# Changing a minibinder against a Rhizoctonia solani thioredoxin domain

The binder covers a surface of the Rhizoctonia solani thioredoxin domain-containing protein where two helices, a strand and two loops meet. This patch offers nonpolar side chains, exposed backbone and positive charges. The binder is a helical protein of 92 residues.

Target sequence: MAPIIEIASLPQLNRILEEAAESKKLAILDFYSTTCRPCKAIAPSYETFAEKYKNIVFLKCDIGAAEPVADEYGITTVPAFMFLKNEIKVDQVHGAGEISVKALETAIQKHGTGN

Starting binder: MTKKEIKEKAIELMKELIEKNKEEFLEKAKNYGKEVEEKAANLVKDYKDIDDDSFPEAADVVTFLIANNGIGYSKDTYNFIDDAWFLDDDDQ

In silico complex, binder last:
Amino acid sequence: MAPIIEIASLPQLNRILEEAAESKKLAILDFYSTTCRPCKAIAPSYETFAEKYKNIVFLKCDIGAAEPVADEYGITTVPAFMFLKNEIKVDQVHGAGEISVKALETAIQKHGTGN
Amino acid sequence: MTKKEIKEKAIELMKELIEKNKEEFLEKAKNYGKEVEEKAANLVKDYKDIDDDSFPEAADVVTFLIANNGIGYSKDTYNFIDDAWFLDDDDQ
Repeated sequence: MAPIIEIASLPQLNRILEEAAESKKLAILDFYSTTCRPCKAIAPSYETFAEKYKNIVFLKCDIGAAEPVADEYGITTVPAFMFLKNEIKVDQVHGAGEISVKALETAIQKHGTGN
Repeated sequence: MTKKEIKEKAIELMKELIEKNKEEFLEKAKNYGKEVEEKAANLVKDYKDIDDDSFPEAADVVTFLIANNGIGYSKDTYNFIDDAWFLDDDDQ
């Protein structure tokens, strides 16, 4: 079971990122909005990755509901997938098509090793 | 606008974007592997022939490269194409 955790605030996010760093786990943060058609289209793929890569922390953030989180990371277009390791941004993938899905999995494999 | 008219406008905008940025699309596509590079090359070669049937495949390449590289620097054009591409995914 690999739930995707909804992020509602910076304190919540920072705590989760600290825990992931302590466990040497990659964290991914999916920035979306409820009115975003591309976000709805890629959501099933993100859920599939969460089931496939159980050693990675999968997070999501509604930019309309949690504006301070989106502002902290400078998110202006959605969907955007931010990759965080040791509490530091290491990669970012944008878009919702098949090429974006492949780029997302490539980034997961690149950053999801234990090093 | 009807869904058909939205898609037709998105195709026109996409053709203009490709025509004006051919070299940048080809250059940036090299960073994403052979499949993306080949898709970008075919797109730049054949963009004038994009129609309703080929639009989703073309939009996949175009929106990916714009969103990840800032090609053409037109957020409004990107959003219009992206929304038109996923128009039929509108929820129920």

All structures and binding effects here are computational predictions, not experimental measurements. Each candidate is compared with its parent, the best design so far.

## Alanine 67 to proline

Ala67, in the binder's third helix, rests against target His94. Proline here is predicted to weaken binding. It still touches His94, but neighbouring binder Asn68 loses its packing and backbone hydrogen bond there, probably because proline distorts the helix.

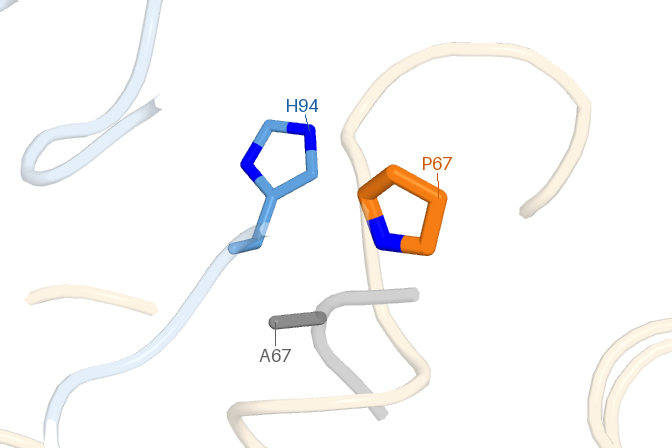
Alanine 67 to proline beside His94, with the old side chain gray, the new one orange and target residues blue. These views use one predicted model apiece and draw its polar contacts as dashes; the text follows the consensus of the predictions, so the two can differ.

## Glutamate 35 to phenylalanine

Binder Glu35, in the second helix, forms a salt bridge with target Lys102. Once phenylalanine is introduced, the modelled interaction weakens. The ring lies against target Glu98 and Lys102, but this packing apparently cannot replace the charge pair.

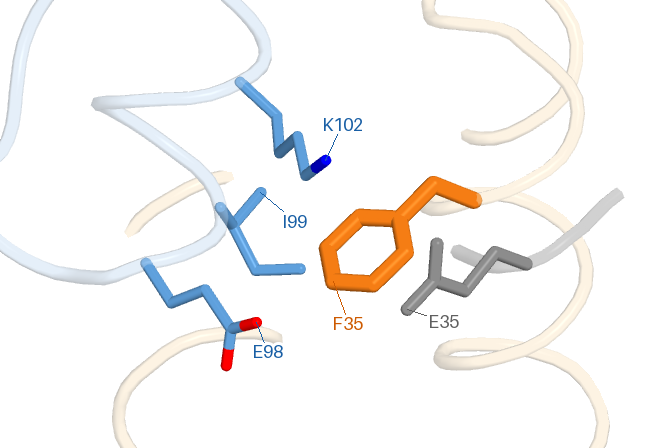
Glutamate 35 to phenylalanine, with target Glu98, Ile99 and Lys102.

## Phenylalanine 64 to serine

Binder Phe64, in the third helix, covers target Ile99, Ser100 and Ala103. Compared with the parent, serine produces much looser predicted binding. No reliable bound arrangement emerges, suggesting that a small polar group cannot stand in for the nonpolar ring.

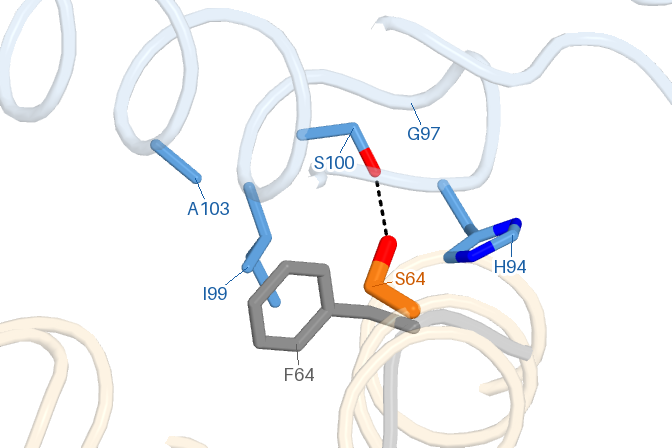
Phenylalanine 64 to serine, with target Ile99, Ser100 and Ala103.

## Aspartate 60 to valine

In the third helix, binder Asp60 sits against target Gly97, Glu98 and Ile99, hydrogen bonding to the backbone of the latter two. Valine greatly weakens computed binding. Its placement is uncertain, but its side chain cannot form those bonds, which likely outweighs any relief of repulsion from Glu98.

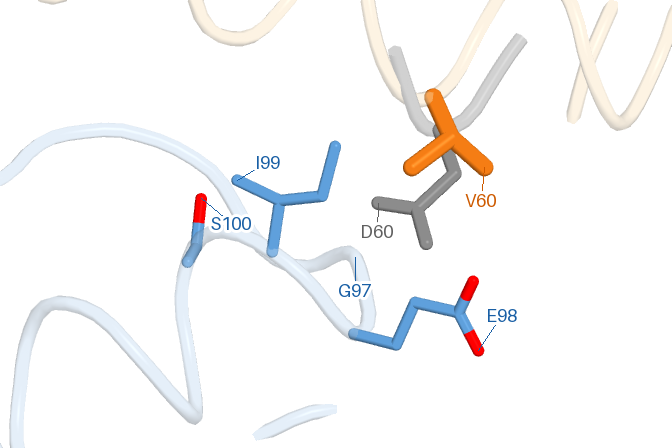
Aspartate 60 to valine, with target Gly97 through Ser100.

## Lysine 39 to aspartate, aspartate 60 to glutamate, phenylalanine 86 to tyrosine

Binder Lys39 grazes target Ile99, Asp60 holds the target backbone, and Phe86 meets target Arg37, Pro38, Ala41 and Ala96. With all three changed, the predicted interaction weakens sharply, leaving no dependable model of the complex. Glutamate may be too long for the backbone site, but no single change can be blamed.

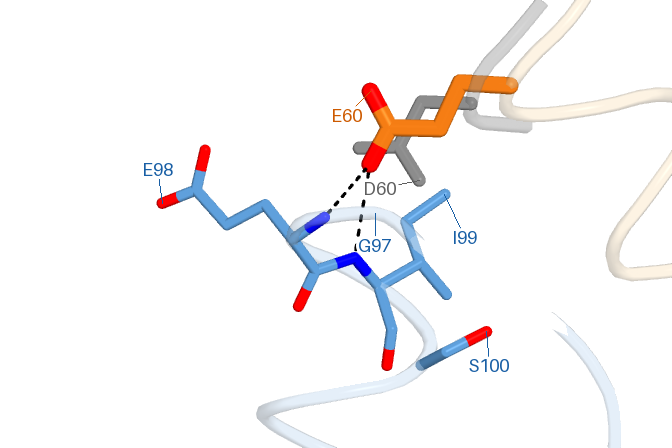
Aspartate 60 to glutamate, with target Gly97 through Ser100.

## Tryptophan 85 to methionine

Binder Trp85, in the fourth helix, leans on target Gly97. Methionine produces much tighter predicted binding than the parent and is carried forward. It only brushes Gly97, while binder Asp83 gains packing and a salt bridge with target Arg37. The slimmer, flexible side chain may let the helix settle more favorably.

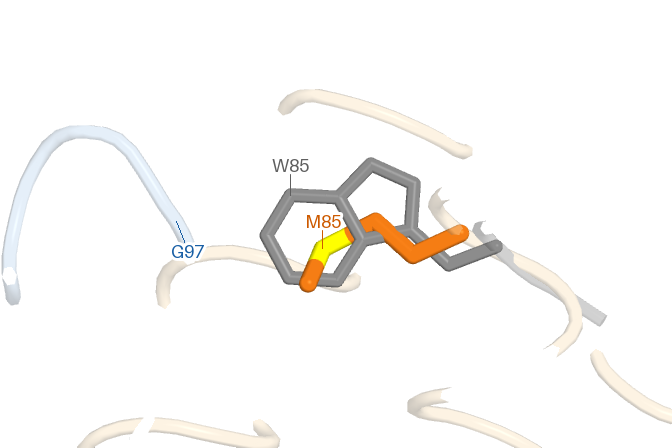
Tryptophan 85 to methionine, with target Gly97.

## Aspartate 60 to alanine

In the new parent, binder Asp60 still bonds to the backbone of target Glu98 and Ile99. Alanine is expected to weaken binding greatly. It scarcely reaches either residue. Since it adds no bulk, lost bonds and packing are a likelier cause than crowding.

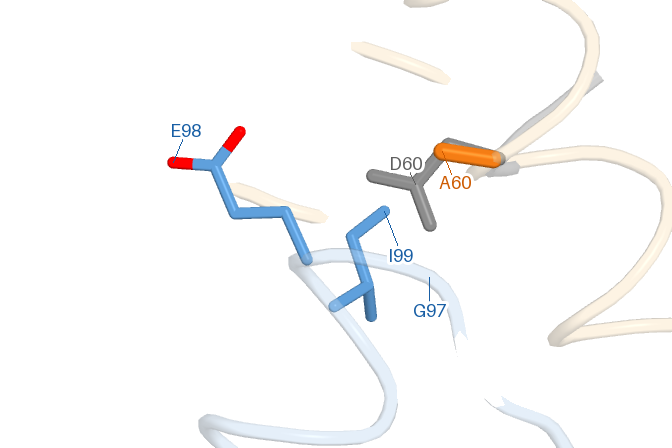
Aspartate 60 to alanine, with target Gly97, Glu98 and Ile99.

## Aspartate 60 to phenylalanine, aspartate 89 to lysine, aspartate 90 to glutamine

Binder Asp60 holds the target backbone, Asp89 skims target Ala41, and Asp90 pairs with target Arg37. Once these changes are introduced, the computed interaction becomes far weaker. The new contacts cannot be assigned reliably. Losing Asp60 could suffice, although removing negative charge near Arg37 may contribute.

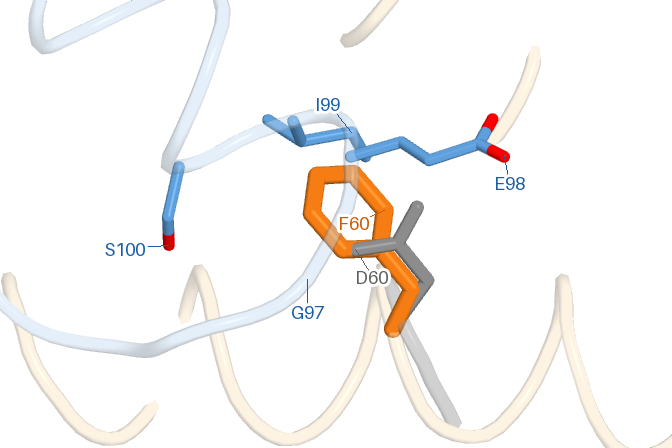
Aspartate 60 to phenylalanine, overlaid on the parent's pose, with target Gly97 through Ser100.

## Aspartate 82 to leucine

Binder Asp82, in the fourth helix, lies against target Pro38. Relative to the parent, leucine gives tighter modelled binding and is kept. It retains that contact, and a hydrocarbon plausibly suits the proline ring better than a carboxylate does. Binder Lys75 gains contact with target Thr77, and binder Tyr78 a hydrogen bond to the backbone of target Gly95, while binder Asp60 and Asp83 lose some packing.

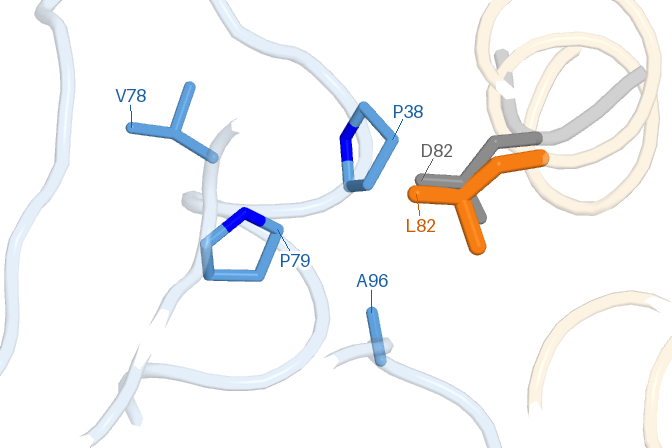
Aspartate 82 to leucine, with target Pro38, Val78, Pro79 and Ala96.

## Phenylalanine 64 to valine, leucine 82 to phenylalanine, phenylalanine 86 to leucine

Binder Phe64 covers the patch around target Ile99, while Leu82 and Phe86 share target Pro38. Together, the changes greatly weaken predicted binding, and the binder's position becomes uncertain. All three residues remain nonpolar, so size and shape probably matter, though their effects cannot be separated.

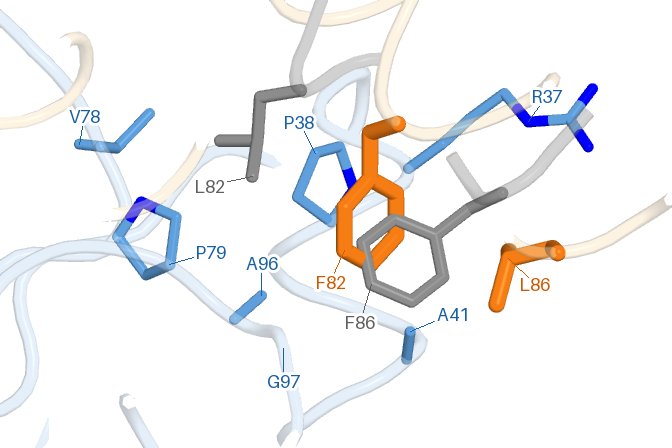
Leucine 82 to phenylalanine and phenylalanine 86 to leucine, with target Arg37, Pro38, Ala41 and Ala96.

## Lysine 39 to arginine, aspartate 89 to serine, aspartate 90 to asparagine

Binder Lys39 lies near the like-charged target Lys102, Asp89 skims target Ala41, and Asp90 pairs with target Arg37. After these changes, the modelled interaction persists essentially unaltered, so the parent stays. Ser89 and Asn90 make no lasting contact, but binder Arg39 and Val36 meet target Ile99, and binder Asp60 and Asp83 regain packing. These gains may offset the lost salt bridge.

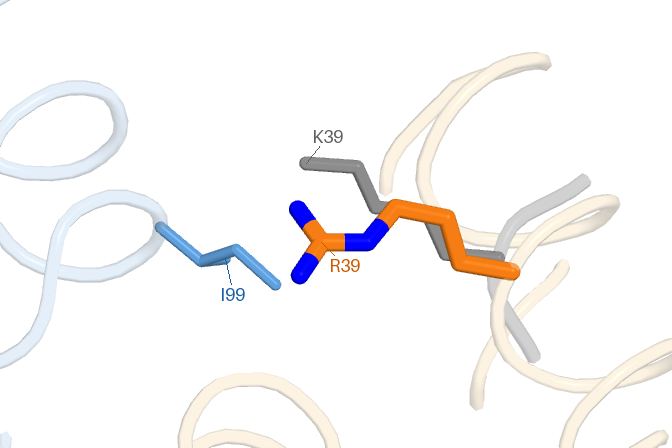
Lysine 39 to arginine, with target Ile99.

## Asparagine 21 to histidine, aspartate 49 to glutamate, tyrosine 73 to phenylalanine

These binder residues sit in the first helix, the second helix and a loop, respectively, and none steadily touches the target. The candidate shows tighter predicted binding than its parent, and all three changes are carried forward. Phe73 now rests on target Thr77, while His21 and Glu49 make no persistent contact. Binder Lys39 also no longer sits close to target Lys102. The new packing may help, but it is not tested alone.

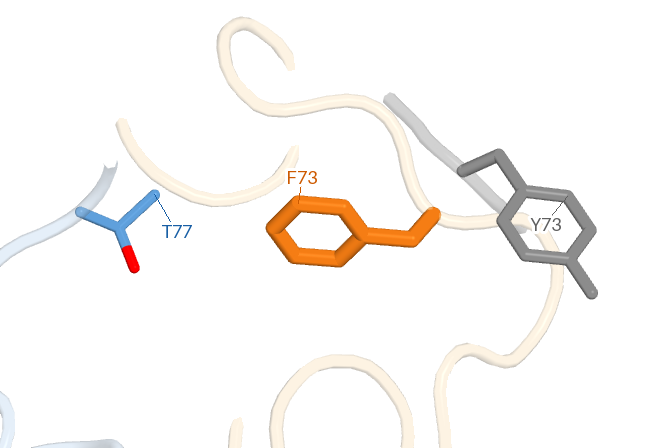
Tyrosine 73 to phenylalanine, with target Thr77.

## Tyrosine 78 to arginine

Binder Tyr78, in the fourth helix, touches target Thr77 and hydrogen bonds to the backbone of target Gly95. Arginine greatly weakens computed binding. It bonds to the backbone of target Val78 instead, and binder Val36 reaches target Ile99. Neither gain seems to replace the tyrosine's combination of ring packing and hydrogen bonding.

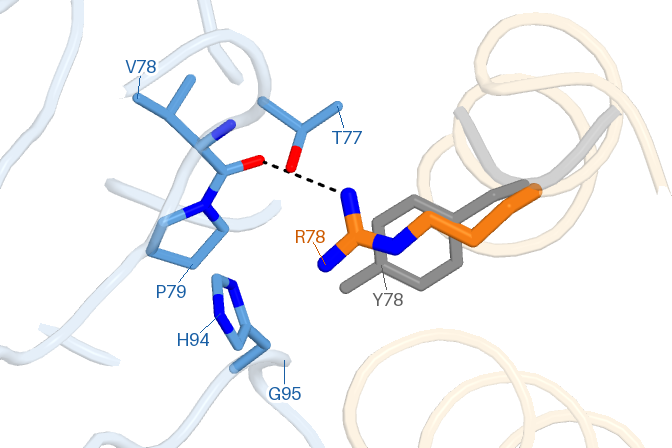
Tyrosine 78 to arginine, with target Thr77, Val78 and Gly95.

## Lysine 75 to histidine

Binder Lys75, in the fourth helix, lies along target Thr76 and Thr77. Once histidine is introduced, the predicted interaction remains about the same, and the parent is retained. Histidine keeps both contacts and adds a hydrogen bond to Thr76, perhaps worth little more than a bond to water.

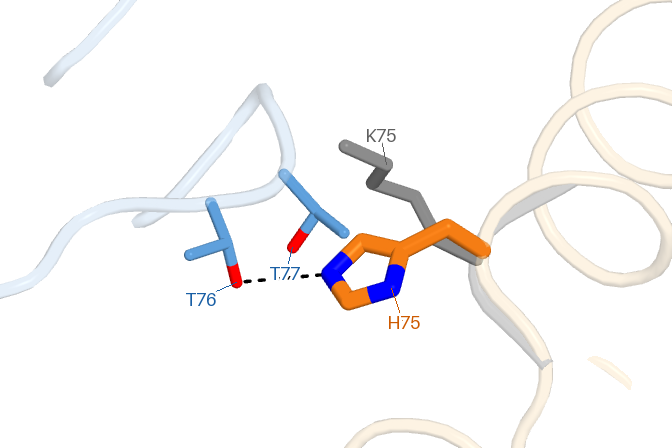
Lysine 75 to histidine, with target Thr76 and Thr77.

## Phenylalanine 64 to tyrosine, lysine 75 to glutamate, aspartate 89 to tyrosine

Binder Phe64 covers target Ile99, Ser100 and Ala103, Lys75 meets both target threonines, and Asp89 grazes target Ala41. Compared with the parent, the combination produces looser modelled binding. Tyr64 keeps the same partners, Glu75 hydrogen bonds to Thr76 and touches Thr77, and Tyr89 reaches target Arg37, Lys40 and Ala41, bonding to the Lys40 backbone. These contacts do not explain the decline.

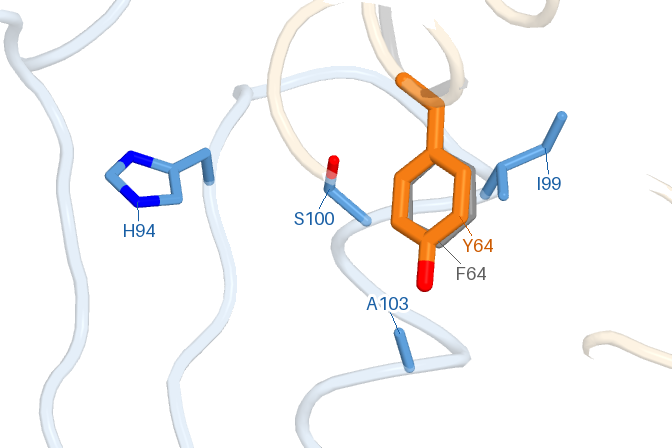
Phenylalanine 64 to tyrosine, with target His94, Ile99, Ser100 and Ala103.

## Leucine 13 to isoleucine

Binder Leu13, in the first helix, has no stable target contact. Isoleucine leaves predicted binding essentially unchanged and is not kept. It also stays off the interface, where so conservative a change probably matters little.

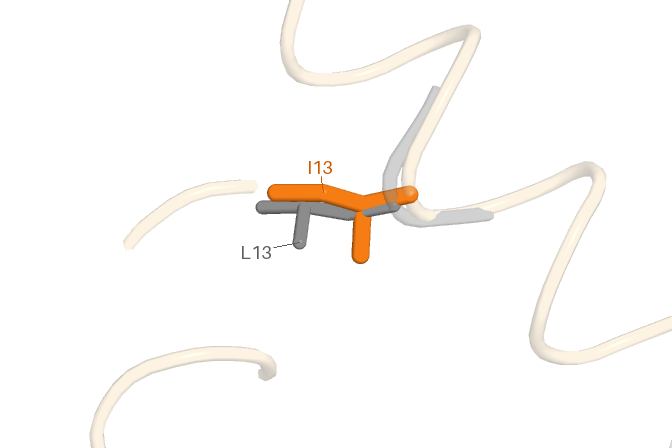
Leucine 13 to isoleucine, with no target residue close enough to draw.

## The resulting design and what the target favors

The best design: MTKKEIKEKAIELMKELIEKHKEEFLEKAKNYGKEVEEKAANLVKDYKEIDDDSFPEAADVVTFLIANNGIGFSKDTYNFILDAMFLDDDDQ

It carries tryptophan 85 to methionine, aspartate 82 to leucine, asparagine 21 to histidine, aspartate 49 to glutamate and tyrosine 73 to phenylalanine. Its predicted binding is far stronger than that of the starting binder.

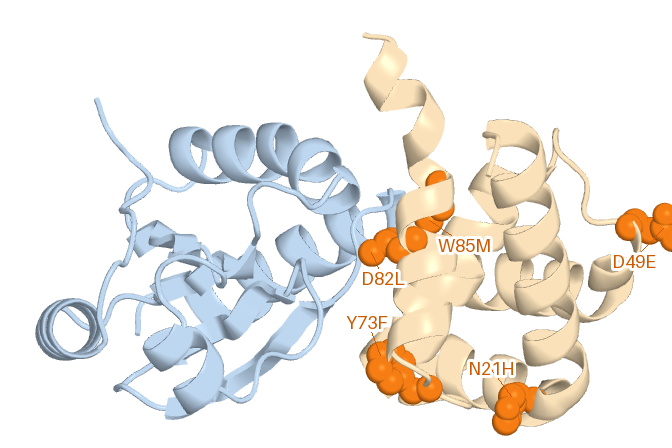
The final complex, with the target pale blue, the binder pale orange and changed side chains as orange spheres.

The predictions favor a binder that hydrogen bonds to the target's exposed backbone, through a short carboxylate at binder position 60, tyrosine at 78 and probably asparagine at 68. They also favor fitted nonpolar groups: phenylalanine at 64 over target Ile99, leucine at 82 against target Pro38, and methionine in place of bulky tryptophan at 85. Binder Phe73 and Phe86 add packing, though neither is tested alone.

Acidic binder residues complement the target's positive charges, with Glu35 facing target Lys102 and Asp83 and Asp90 facing target Arg37. Asp90 appears replaceable when other contacts compensate. The predictions argue against replacing binder Asp60, shrinking Phe64, putting arginine at 78 or proline at 67, and trading the Glu35 salt bridge for packing.